The antibody Fv followed here covered a mixed surface of an EthD domain-containing protein from Actinomycetota: a helical patch bearing small nonpolar side chains, a threonine-rich loop and neighbouring strands. All structures and outcomes were computed predictions, and none was tested by experiment.

Target: MLYPRTEGATFDHDYYRDKHIPLASAAWGISEIEIDRGLDGPYVAASHFRFASIEEMQAAMSRGDRAAIVADVANFTTITPVMQTSEVTG

Starting design: VH: QVQLVQSGAEVKKPGSSVKVSCKASGYTFNNLRISWVRQAPGQGLEYLGYIEIWFNFTNYNEKFKGRVTITADKSTSTAYMELSSLRSEDTAVYYCARLPFRDDPYGPEDVWGQGTMVTVSS VL: DVVMTQSPLSLPVTLGQPASISCRSSQSLVARNGVTYLNWFQQRPGQSPRRLIYKVSNRDSGVPDRFSGSGSGTDFTLKISRVEAEDVGVYYCMQQTPLTITFGQGTKLEIK

This is the structural model for those sequences.
């Protein structure tokens, strides 16, 4: 999850870390989540969710209360996140 | 440029199903939300539902729950809307659209497909 | 569920005169982030809809400045300062949440 810097956009880092990420962690059944505050560059914030496989990721994201996760985004940001699926190679 | 291109017009019998396609170009497809909206002849716009493609998450207008299914095929950059148990009042033009509501990396502008006429006749 | 109610539903206007369309929601459209996600759409005869206004008052690119949006909470207005022949069509307000979209019934603008 990558949140682009946009003029006039808002991002509540404390809510994201303390409320939103725990909500997603519980819904997807994962604990390996890194949360970034962007110091510079194109993103104000990011989070990294690690799954054992792409199949496990797809299964996790198709279950849980996805409506609650989607609705909660308005509680911490005006930004539409950019998502990328990556293979960890190192 | 950014485009949504829909499948052609269809004529269907009551009780059957229709599946309308919406091919996206000029986007990173996986990061799109594609919404579906219909318009019966002489009537207003009616929202059916959307798909958030990366999450494979769908949300439907409650009026259509149980009859509508929205899917996506990432390999072809194509979203689909299927409406089952068709009735004559389902005769409408069906649109797919990108309807941004937050700060969006593809800009604030909406994009609509050309519309697909579905006629349900007995 | 949010209900969006437009008034009037039919609006005959003389060329060059102003037009005003009201939209009311059954509940506040202010999101928890403080933003009001209320949009206005135009549909010309035989065309796909086109957004004119987003977030209450922001004109989309290429929308003439004779179109303006205003309002707050549950009451919103689209104004056309001087109606032109090309403005004929149906106008919709629309609310958006993270999960849902609701259109108003539409207002048909005609030249009398």
């Amino acid at each position: 999850m990558l949140y682009p810097r946009t003029e006039g956009a808002t991002f509540d880092h404390d809510y994201y870390r303390d409320k939103h990420i725990p909500l997603a962690s519980a819904a997807w059944g994962i604990s390996e989540i890194e949360i970034d505050r962007g110091l510079d560059g194109p993103y104000v914030a990011a989070s990294h969710f690690r799954f054992a496989s792409i199949e496990e990721m797809q299964a996790a994201m198709s279950r849980g209360d996805r409506a609650a996760i989607v609705a909660d985004v308005a509680n911490f940001t005006t930004i539409t996140p950019v998502m990328q699926t990556s293979e960890v190679t190192g | 440029q950014v485009q949504l291109v829909q499948s052609g017009a269809e004529v269907k019998k009551p009780g059957s199903s229709v599946k309308v396609s919406c091919k996206a170009s000029g986007y990173t497809f996986n990061n799109l939300r594609i919404s579906w909206v219909r318009q019966a002849p002489g009537q207003g716009l009616e929202y059916l539902g959307y798909i958030e493609i990366w999450f494979n998450f769908t949300n439907y207008n409650e009026k259509f729950k149980g009859r509508v299914t929205i899917t996506a095929d990432k390999s072809t950059s194509t979203a689909y809307m299927e409406l089952s148990s068709l009735r004559s009042e389902d005769t409408a033009v069906y649109y797919c659209a990108r309807l941004p509501f937050r700060d969006d990396p593809y800009g604030p502008e909406d994009v609509w497909g050309q519309g697909t006429m579905v006629t349900v006749s007995s | 569920d949010v209900v969006m109610t437009q008034s009037p539903l039919s609006l005959p206007v003389t060329l060059g005169q102003p037009a005003s369309i009201s939209c009311r929601s059954s509940q506040s459209l202010v999101a928890r982030n403080g933003v009001t996600y209320l949009n206005w759409f135009q549909q010309r005869p035989g065309q796909s809809p086109r957004r004119l206004i987003y977030k209450v008052s922001n004109r989309d690119s290429g929308v003439p400045d004779r179109f303006s949006g205003s309002g707050s909470g549950t009451d919103f207005t689209l104004k056309i300062s001087r109606v032109e022949a090309e403005d004929v069509g149906v106008y919709y307000c629309m609310q958006q949440t993270p999960l849902t979209i609701t259109f108003g019934q539409g207002t048909k603008l005609e030249i009398k």

Binder residues carry HC (heavy chain) or LC (light chain), and all others belong to the target. Numbering runs sequentially along each chain.

## Round 1

With HC Asn31Arg and HC Arg102Ile, predicted binding fell far below that of the starting design. HC Asn31 had hydrogen-bonded to the Met83 backbone, and HC Arg102 had rested against Val73, Thr78 and Ile79. The variant could not be placed reliably, so the cause remained unclear.

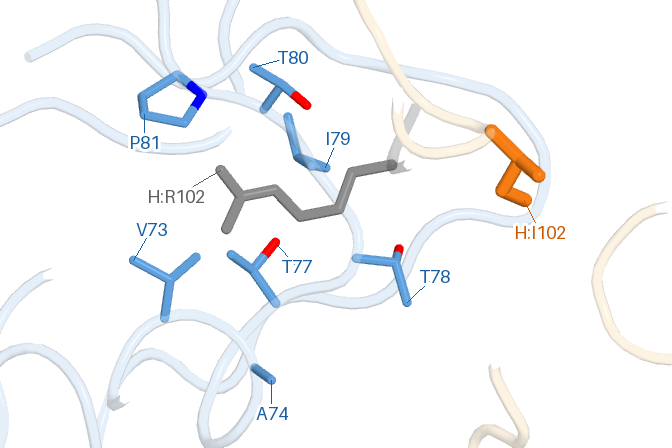
HC Arg102Ile near Val73, Thr78 and Ile79, with the old side chain gray, the new one orange and target residues blue. The close-ups each come from a single predicted structure, whose polar contacts are dashed; the text goes by what most predictions agree on, which may be fewer bonds.

## Round 2

The variant with HC Glu52Met, LC Asn33Thr and LC Val35Tyr was predicted to gain affinity. HC Met52 reached Val70, a suitably nonpolar partner, whereas the glutamate had made no steady contact. Both LC positions had only grazed the target. Now LC Thr33 lay against Phe76 and Thr77, while the longer LC Tyr35 met Thr78 and hydrogen-bonded to the Gly8 backbone. All three changes were carried forward, sharing the credit.

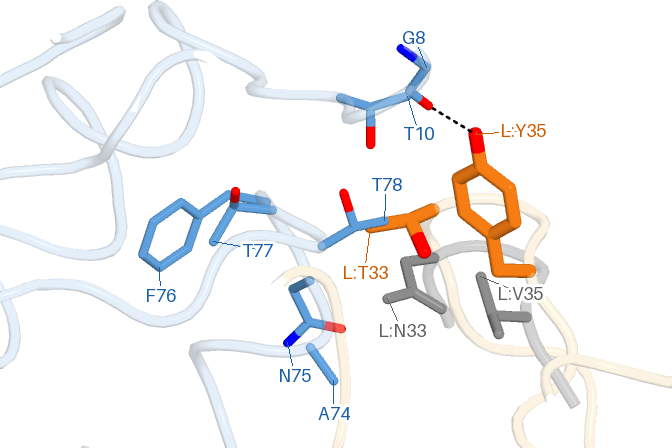
LC Asn33Thr and LC Val35Tyr near Gly8, Phe76, Thr77 and Thr78.

## Round 3

Once HC Asn56Gly, HC Asp103Glu and LC Tyr35Phe were introduced, modelled binding became weaker than in the best design so far. HC Gly56 lost the backbone hydrogen bond to Arg66, HC Glu103 the bonds to Thr78, and LC Phe35, lacking a hydroxyl, the bond to Gly8. These losses apparently outweighed new contacts from LC Arg32 to Tyr15 and Asn75.

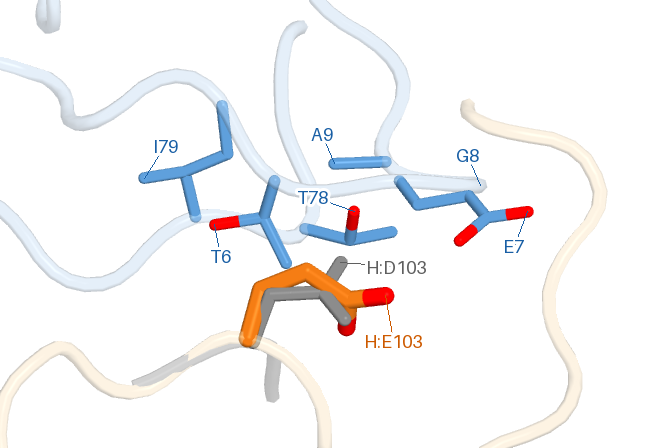
HC Asp103Glu beside Thr6, Ala9 and Thr78.

## Round 4

Introduced together, HC Trp54Ile and HC Asp104Thr were a large setback for predicted binding. HC Trp54 had covered Met61 and Met83, and HC Asp104 had touched Thr80. No trustworthy complex emerged, but isoleucine may have been too small to span both methionines.

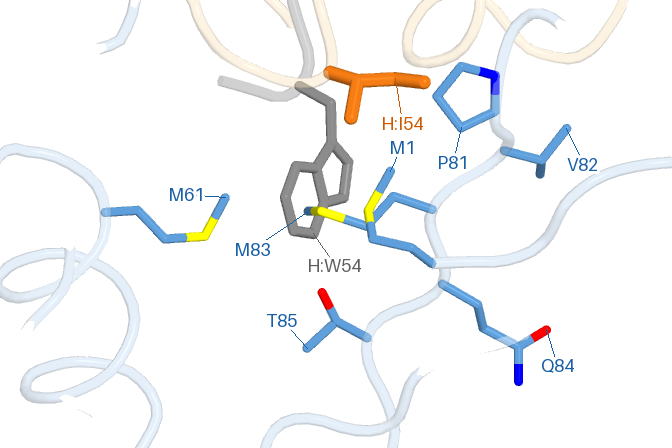
HC Trp54Ile near Met1, Met61 and Met83.

## Round 5

The pairing of HC Trp54His and HC Asn56Asp greatly impaired computed binding. The smaller, more polar histidine kept Met83 but lost Met61, and HC Asp56 lost the backbone bond to Arg66. HC Asn31 also stopped packing against Met83, suggesting that this whole patch loosened.

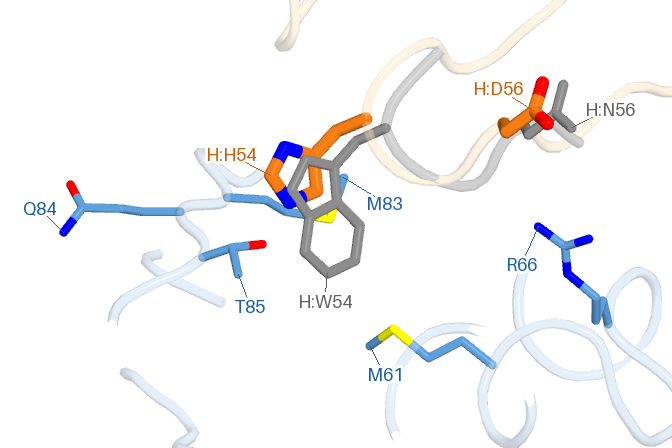
HC Trp54His and HC Asn56Asp near Met61, Arg66 and Met83.

## Round 6

The predicted effect of HC Asp103Pro and LC Ala31Arg, against the best design so far, was a large reduction in binding. LC Ala31 had only brushed Ala74, but HC Asp103 had paired its backbone with those of Thr78 and Thr80. Proline, which has no backbone NH, could have broken that pairing, although no dependable structure confirmed this.

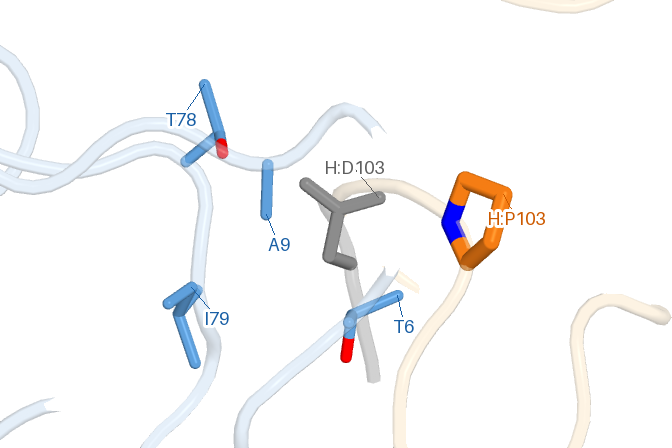
HC Asp103Pro, laid onto the earlier design's pose, near Thr6 and Thr78.

## Round 7

For HC Trp54Met and HC Phe101Ile, the computed change in binding was a steep decrease, and the complex was uncertain. HC Phe101 had made no steady target contact, so suspicion fell on removing tryptophan from Met61 and Met83. The phenylalanine might, however, have supported its own loop.

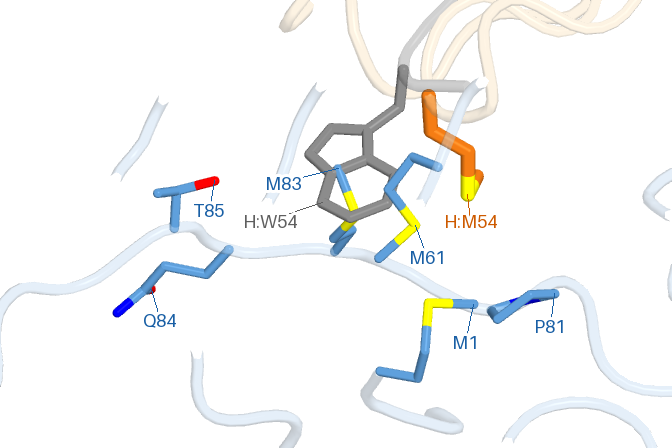
HC Trp54Met beside Met1, Met61 and Met83.

## Round 8

The variant carrying HC Asn31Asp, HC Tyr50Ile and LC Tyr37Lys was expected to lose much of its affinity. Aspartate lacked the amide that probably let HC Asn31 donate a hydrogen bond to Met83. HC Tyr50 had merely skimmed Val70, and LC Tyr37 had grazed Thr77 and Thr78. Without a reliable placement, contacts could not explain the loss.

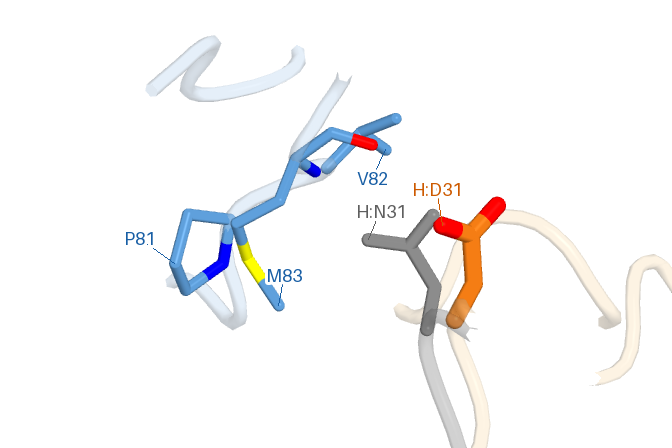
HC Asn31Asp, laid onto the earlier design's pose, near Val82 and Met83.

## Round 9

Once HC Arg102Thr, LC Thr33Asn and LC Tyr35Val were made, the Fv became a weaker predicted binder. HC Thr102 left Val73 but formed hydrogen bonds to Thr78 and Thr80. The LC changes restored the starting residues, giving up Phe76 packing and the Gly8 bond, and HC Asp104 left Thr80. New bonds, including those from LC Asn33 to Ala74 and Thr77, seemingly did not compensate.

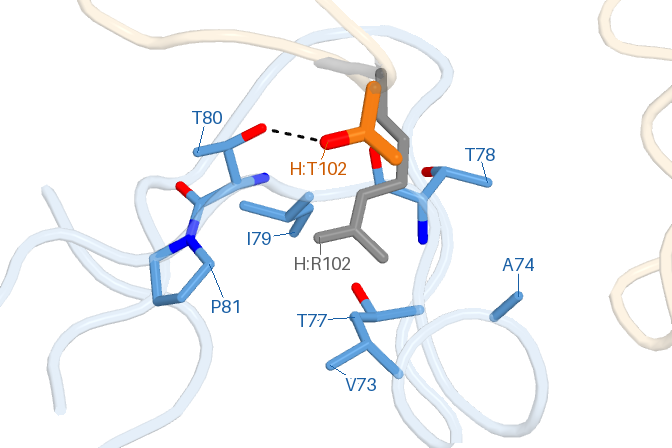
HC Arg102Thr near Val73, Thr78, Ile79 and Thr80.

## Round 10

Introduced into the best design so far, HC Phe55Met and HC Arg102Asn were an improvement for predicted binding. The flexible HC Met55 kept Trp28 and exchanged packing on Met1 for Arg66, while HC Trp54 gained Met1 and Trp28. HC Asn102 kept Thr78 and Ile79 but lost Val73 and the Ile79 hydrogen bond. LC Ala31 settled against Ala74, though HC Asn31 and HC Asp103 shed some contact. Better tryptophan burial was a plausible explanation, but neither change was tested alone. Both were carried forward.

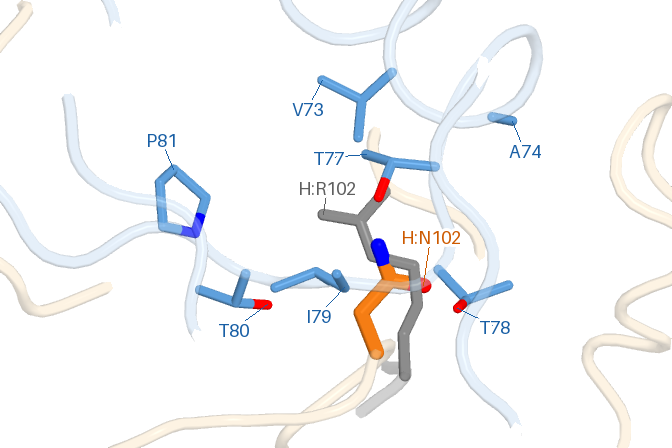
HC Arg102Asn near Val73, Thr78 and Ile79.

## Round 11

Together, HC Phe57Leu, HC Asp103Pro and LC Thr33Ile severely impaired modelled binding. HC Leu57 and LC Ile33 kept their predecessors' partners, the latter adding Asn75. HC Pro103, however, lost all steady contact, and HC Pro105 came away from Thr80 and Val82. Broken backbone pairing seemed the likeliest cause.

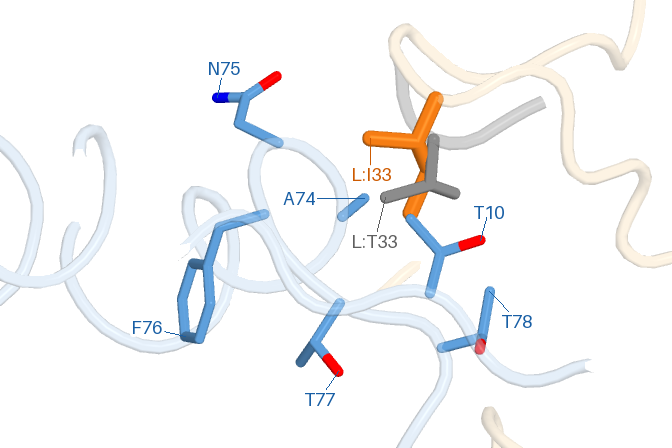
LC Thr33Ile beside Asn75, Phe76 and Thr77.

## Round 12

The effect of HC Trp54Phe, HC Pro105Glu and LC Thr33Asn was a reduction in predicted binding. Phenylalanine kept all of tryptophan's partners, but the charged HC Glu105 lost proline's fit against Pro4, Thr80 and Val82, and LC Asn33 left Phe76 and Thr77. The salt bridge from LC Arg32 to Asp12 also disappeared, so the damage may have been widely spread.

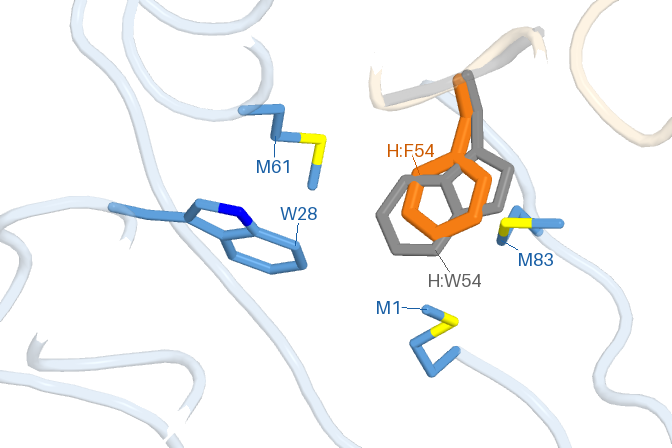
HC Trp54Phe among Met1, Trp28, Met61 and Met83.

## Round 13

With HC Phe101Ser, LC Arg32Lys and LC Leu99Val, computed binding decreased sharply, and no convincing arrangement emerged. HC Phe101 had only grazed Thr80. LC Arg32 had engaged Asp12, Tyr15 and Asn75, and LC Leu99 had covered Ala67, Val70 and Ala71. Lysine and valine preserved the general chemistry but perhaps lacked the reach.

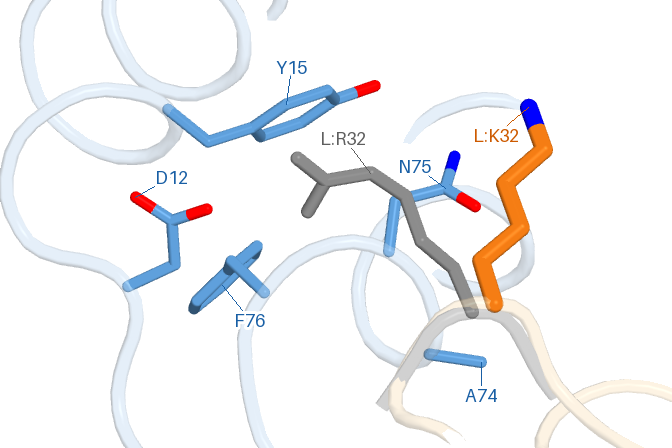
LC Arg32Lys near Asp12, Tyr15 and Asn75.

## Round 14

The HC Phe57Trp and LC Tyr35Ser variant was predicted to lose a great deal of affinity. HC Trp57 still met Arg66, Ala67 and Val70, but the small LC Ser35 hardly reached Thr78. Despite gains elsewhere, LC Ala31 and LC Tyr37 left Ala74, and HC Asn102 left Ile79. Either change could have shifted the fit.

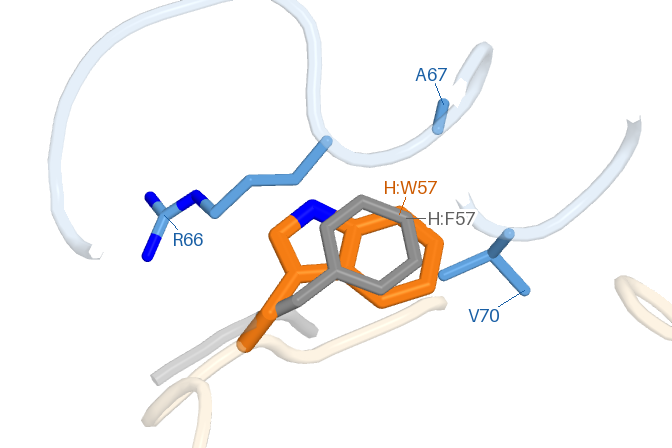
HC Phe57Trp beside Arg66, Ala67 and Val70.

## Round 15

Once HC Phe57Asp, HC Asn102Gly and HC Asp104Ile were introduced, the Fv became a far weaker predicted binder, with no dependable position on the target. Aspartate probably suited the nonpolar Ala67 and Val70 poorly. The other changes removed side chains that had rested on Thr78, Ile79 and Thr80.

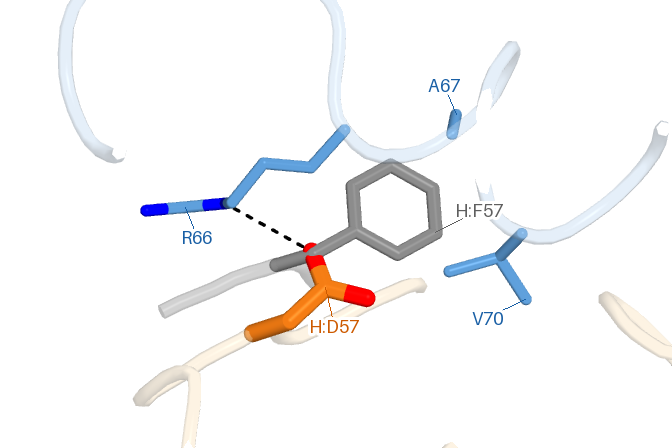
HC Phe57Asp beside Arg66, Ala67 and Val70.

## Round 16

In combination, HC Asn56Ser, HC Phe101Met and HC Asp103Gly were a setback for modelled binding. HC Ser56 kept the Arg66 bond and HC Met101 still grazed Thr80, but HC Gly103 lost aspartate's packing and hydrogen bonds. HC Asn102 took over backbone pairing with Thr80, which may have softened the loss.

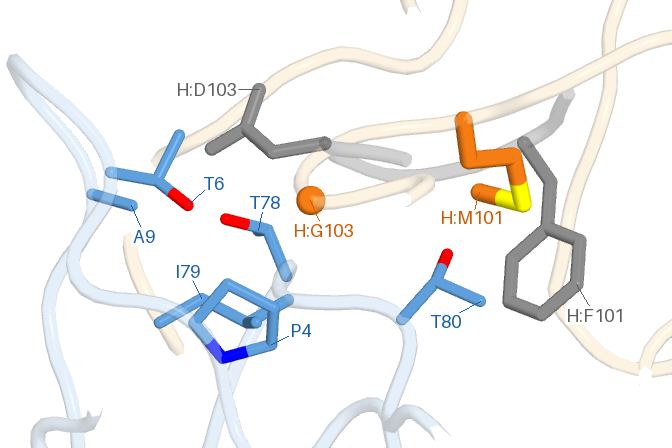
HC Asp103Gly and HC Phe101Met near Thr6, Thr78 and Thr80.

## Round 17

HC Asn31Met with LC Pro98Met greatly impaired predicted binding. Methionine could not donate asparagine's side-chain hydrogen bond at Met83, and it may have been too long where LC Pro98 had fitted against Val70, Val73 and Ala74. The complex was too uncertain to check either idea.

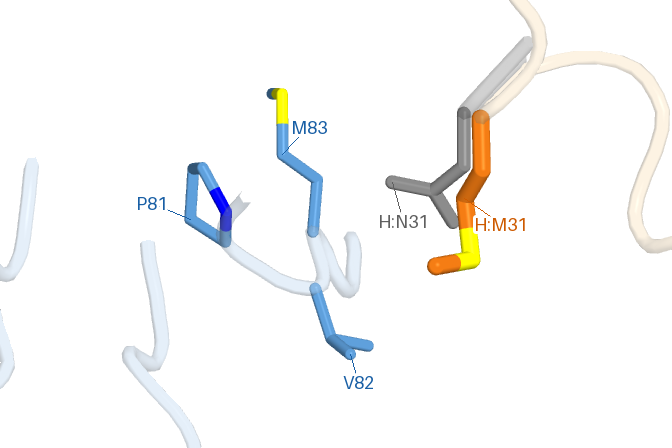
HC Asn31Met, laid onto the earlier design's pose, near Val82 and Met83.

## The resulting design

The best design overall came from round 10 and carried HC Glu52Met, HC Phe55Met, HC Arg102Asn, LC Asn33Thr and LC Val35Tyr. It ranked far above the start, and its interface was predicted with moderate confidence.

Final design: VH: QVQLVQSGAEVKKPGSSVKVSCKASGYTFNNLRISWVRQAPGQGLEYLGYIMIWMNFTNYNEKFKGRVTITADKSTSTAYMELSSLRSEDTAVYYCARLPFNDDPYGPEDVWGQGTMVTVSS VL: DVVMTQSPLSLPVTLGQPASISCRSSQSLVARTGYTYLNWFQQRPGQSPRRLIYKVSNRDSGVPDRFSGSGSGTDFTLKISRVEAEDVGVYYCMQQTPLTITFGQGTKLEIK

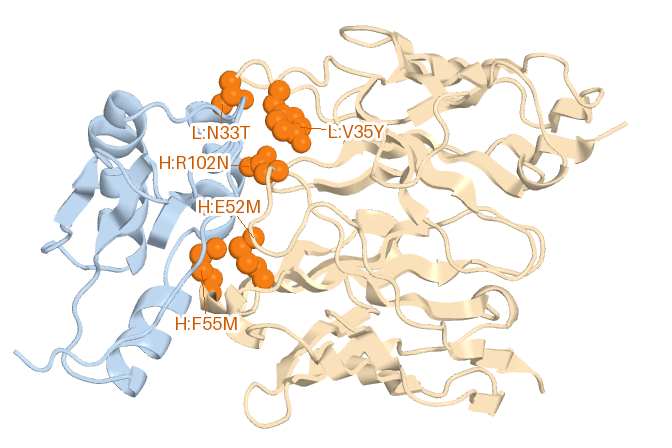
The whole final complex, with the target pale blue, the binder pale orange and side chains that differ from the start as orange spheres.

Changes always came in groups, so each preference remained an inference. The predictions favored a large aromatic at HC 54 against Trp28 and the methionines, with a flexible methionine beside it at HC 55. Around Val70, they favored nonpolar cover from HC Met52, HC Phe57, LC Pro98 and LC Leu99.

Along the threonine-rich loop, they favored HC Asp103 for backbone pairing and its bond to Thr78, supported by HC Asn102, HC Pro105, LC Thr33 and the long ring of LC Tyr35. HC Asn31 supplied a hydrogen bond to Met83, and LC Arg32 a salt bridge to Asp12. The predictions argued against proline, glycine or glutamate at HC 103, smaller side chains at HC 54 or LC 35, and negative charge at HC 57 or HC 105.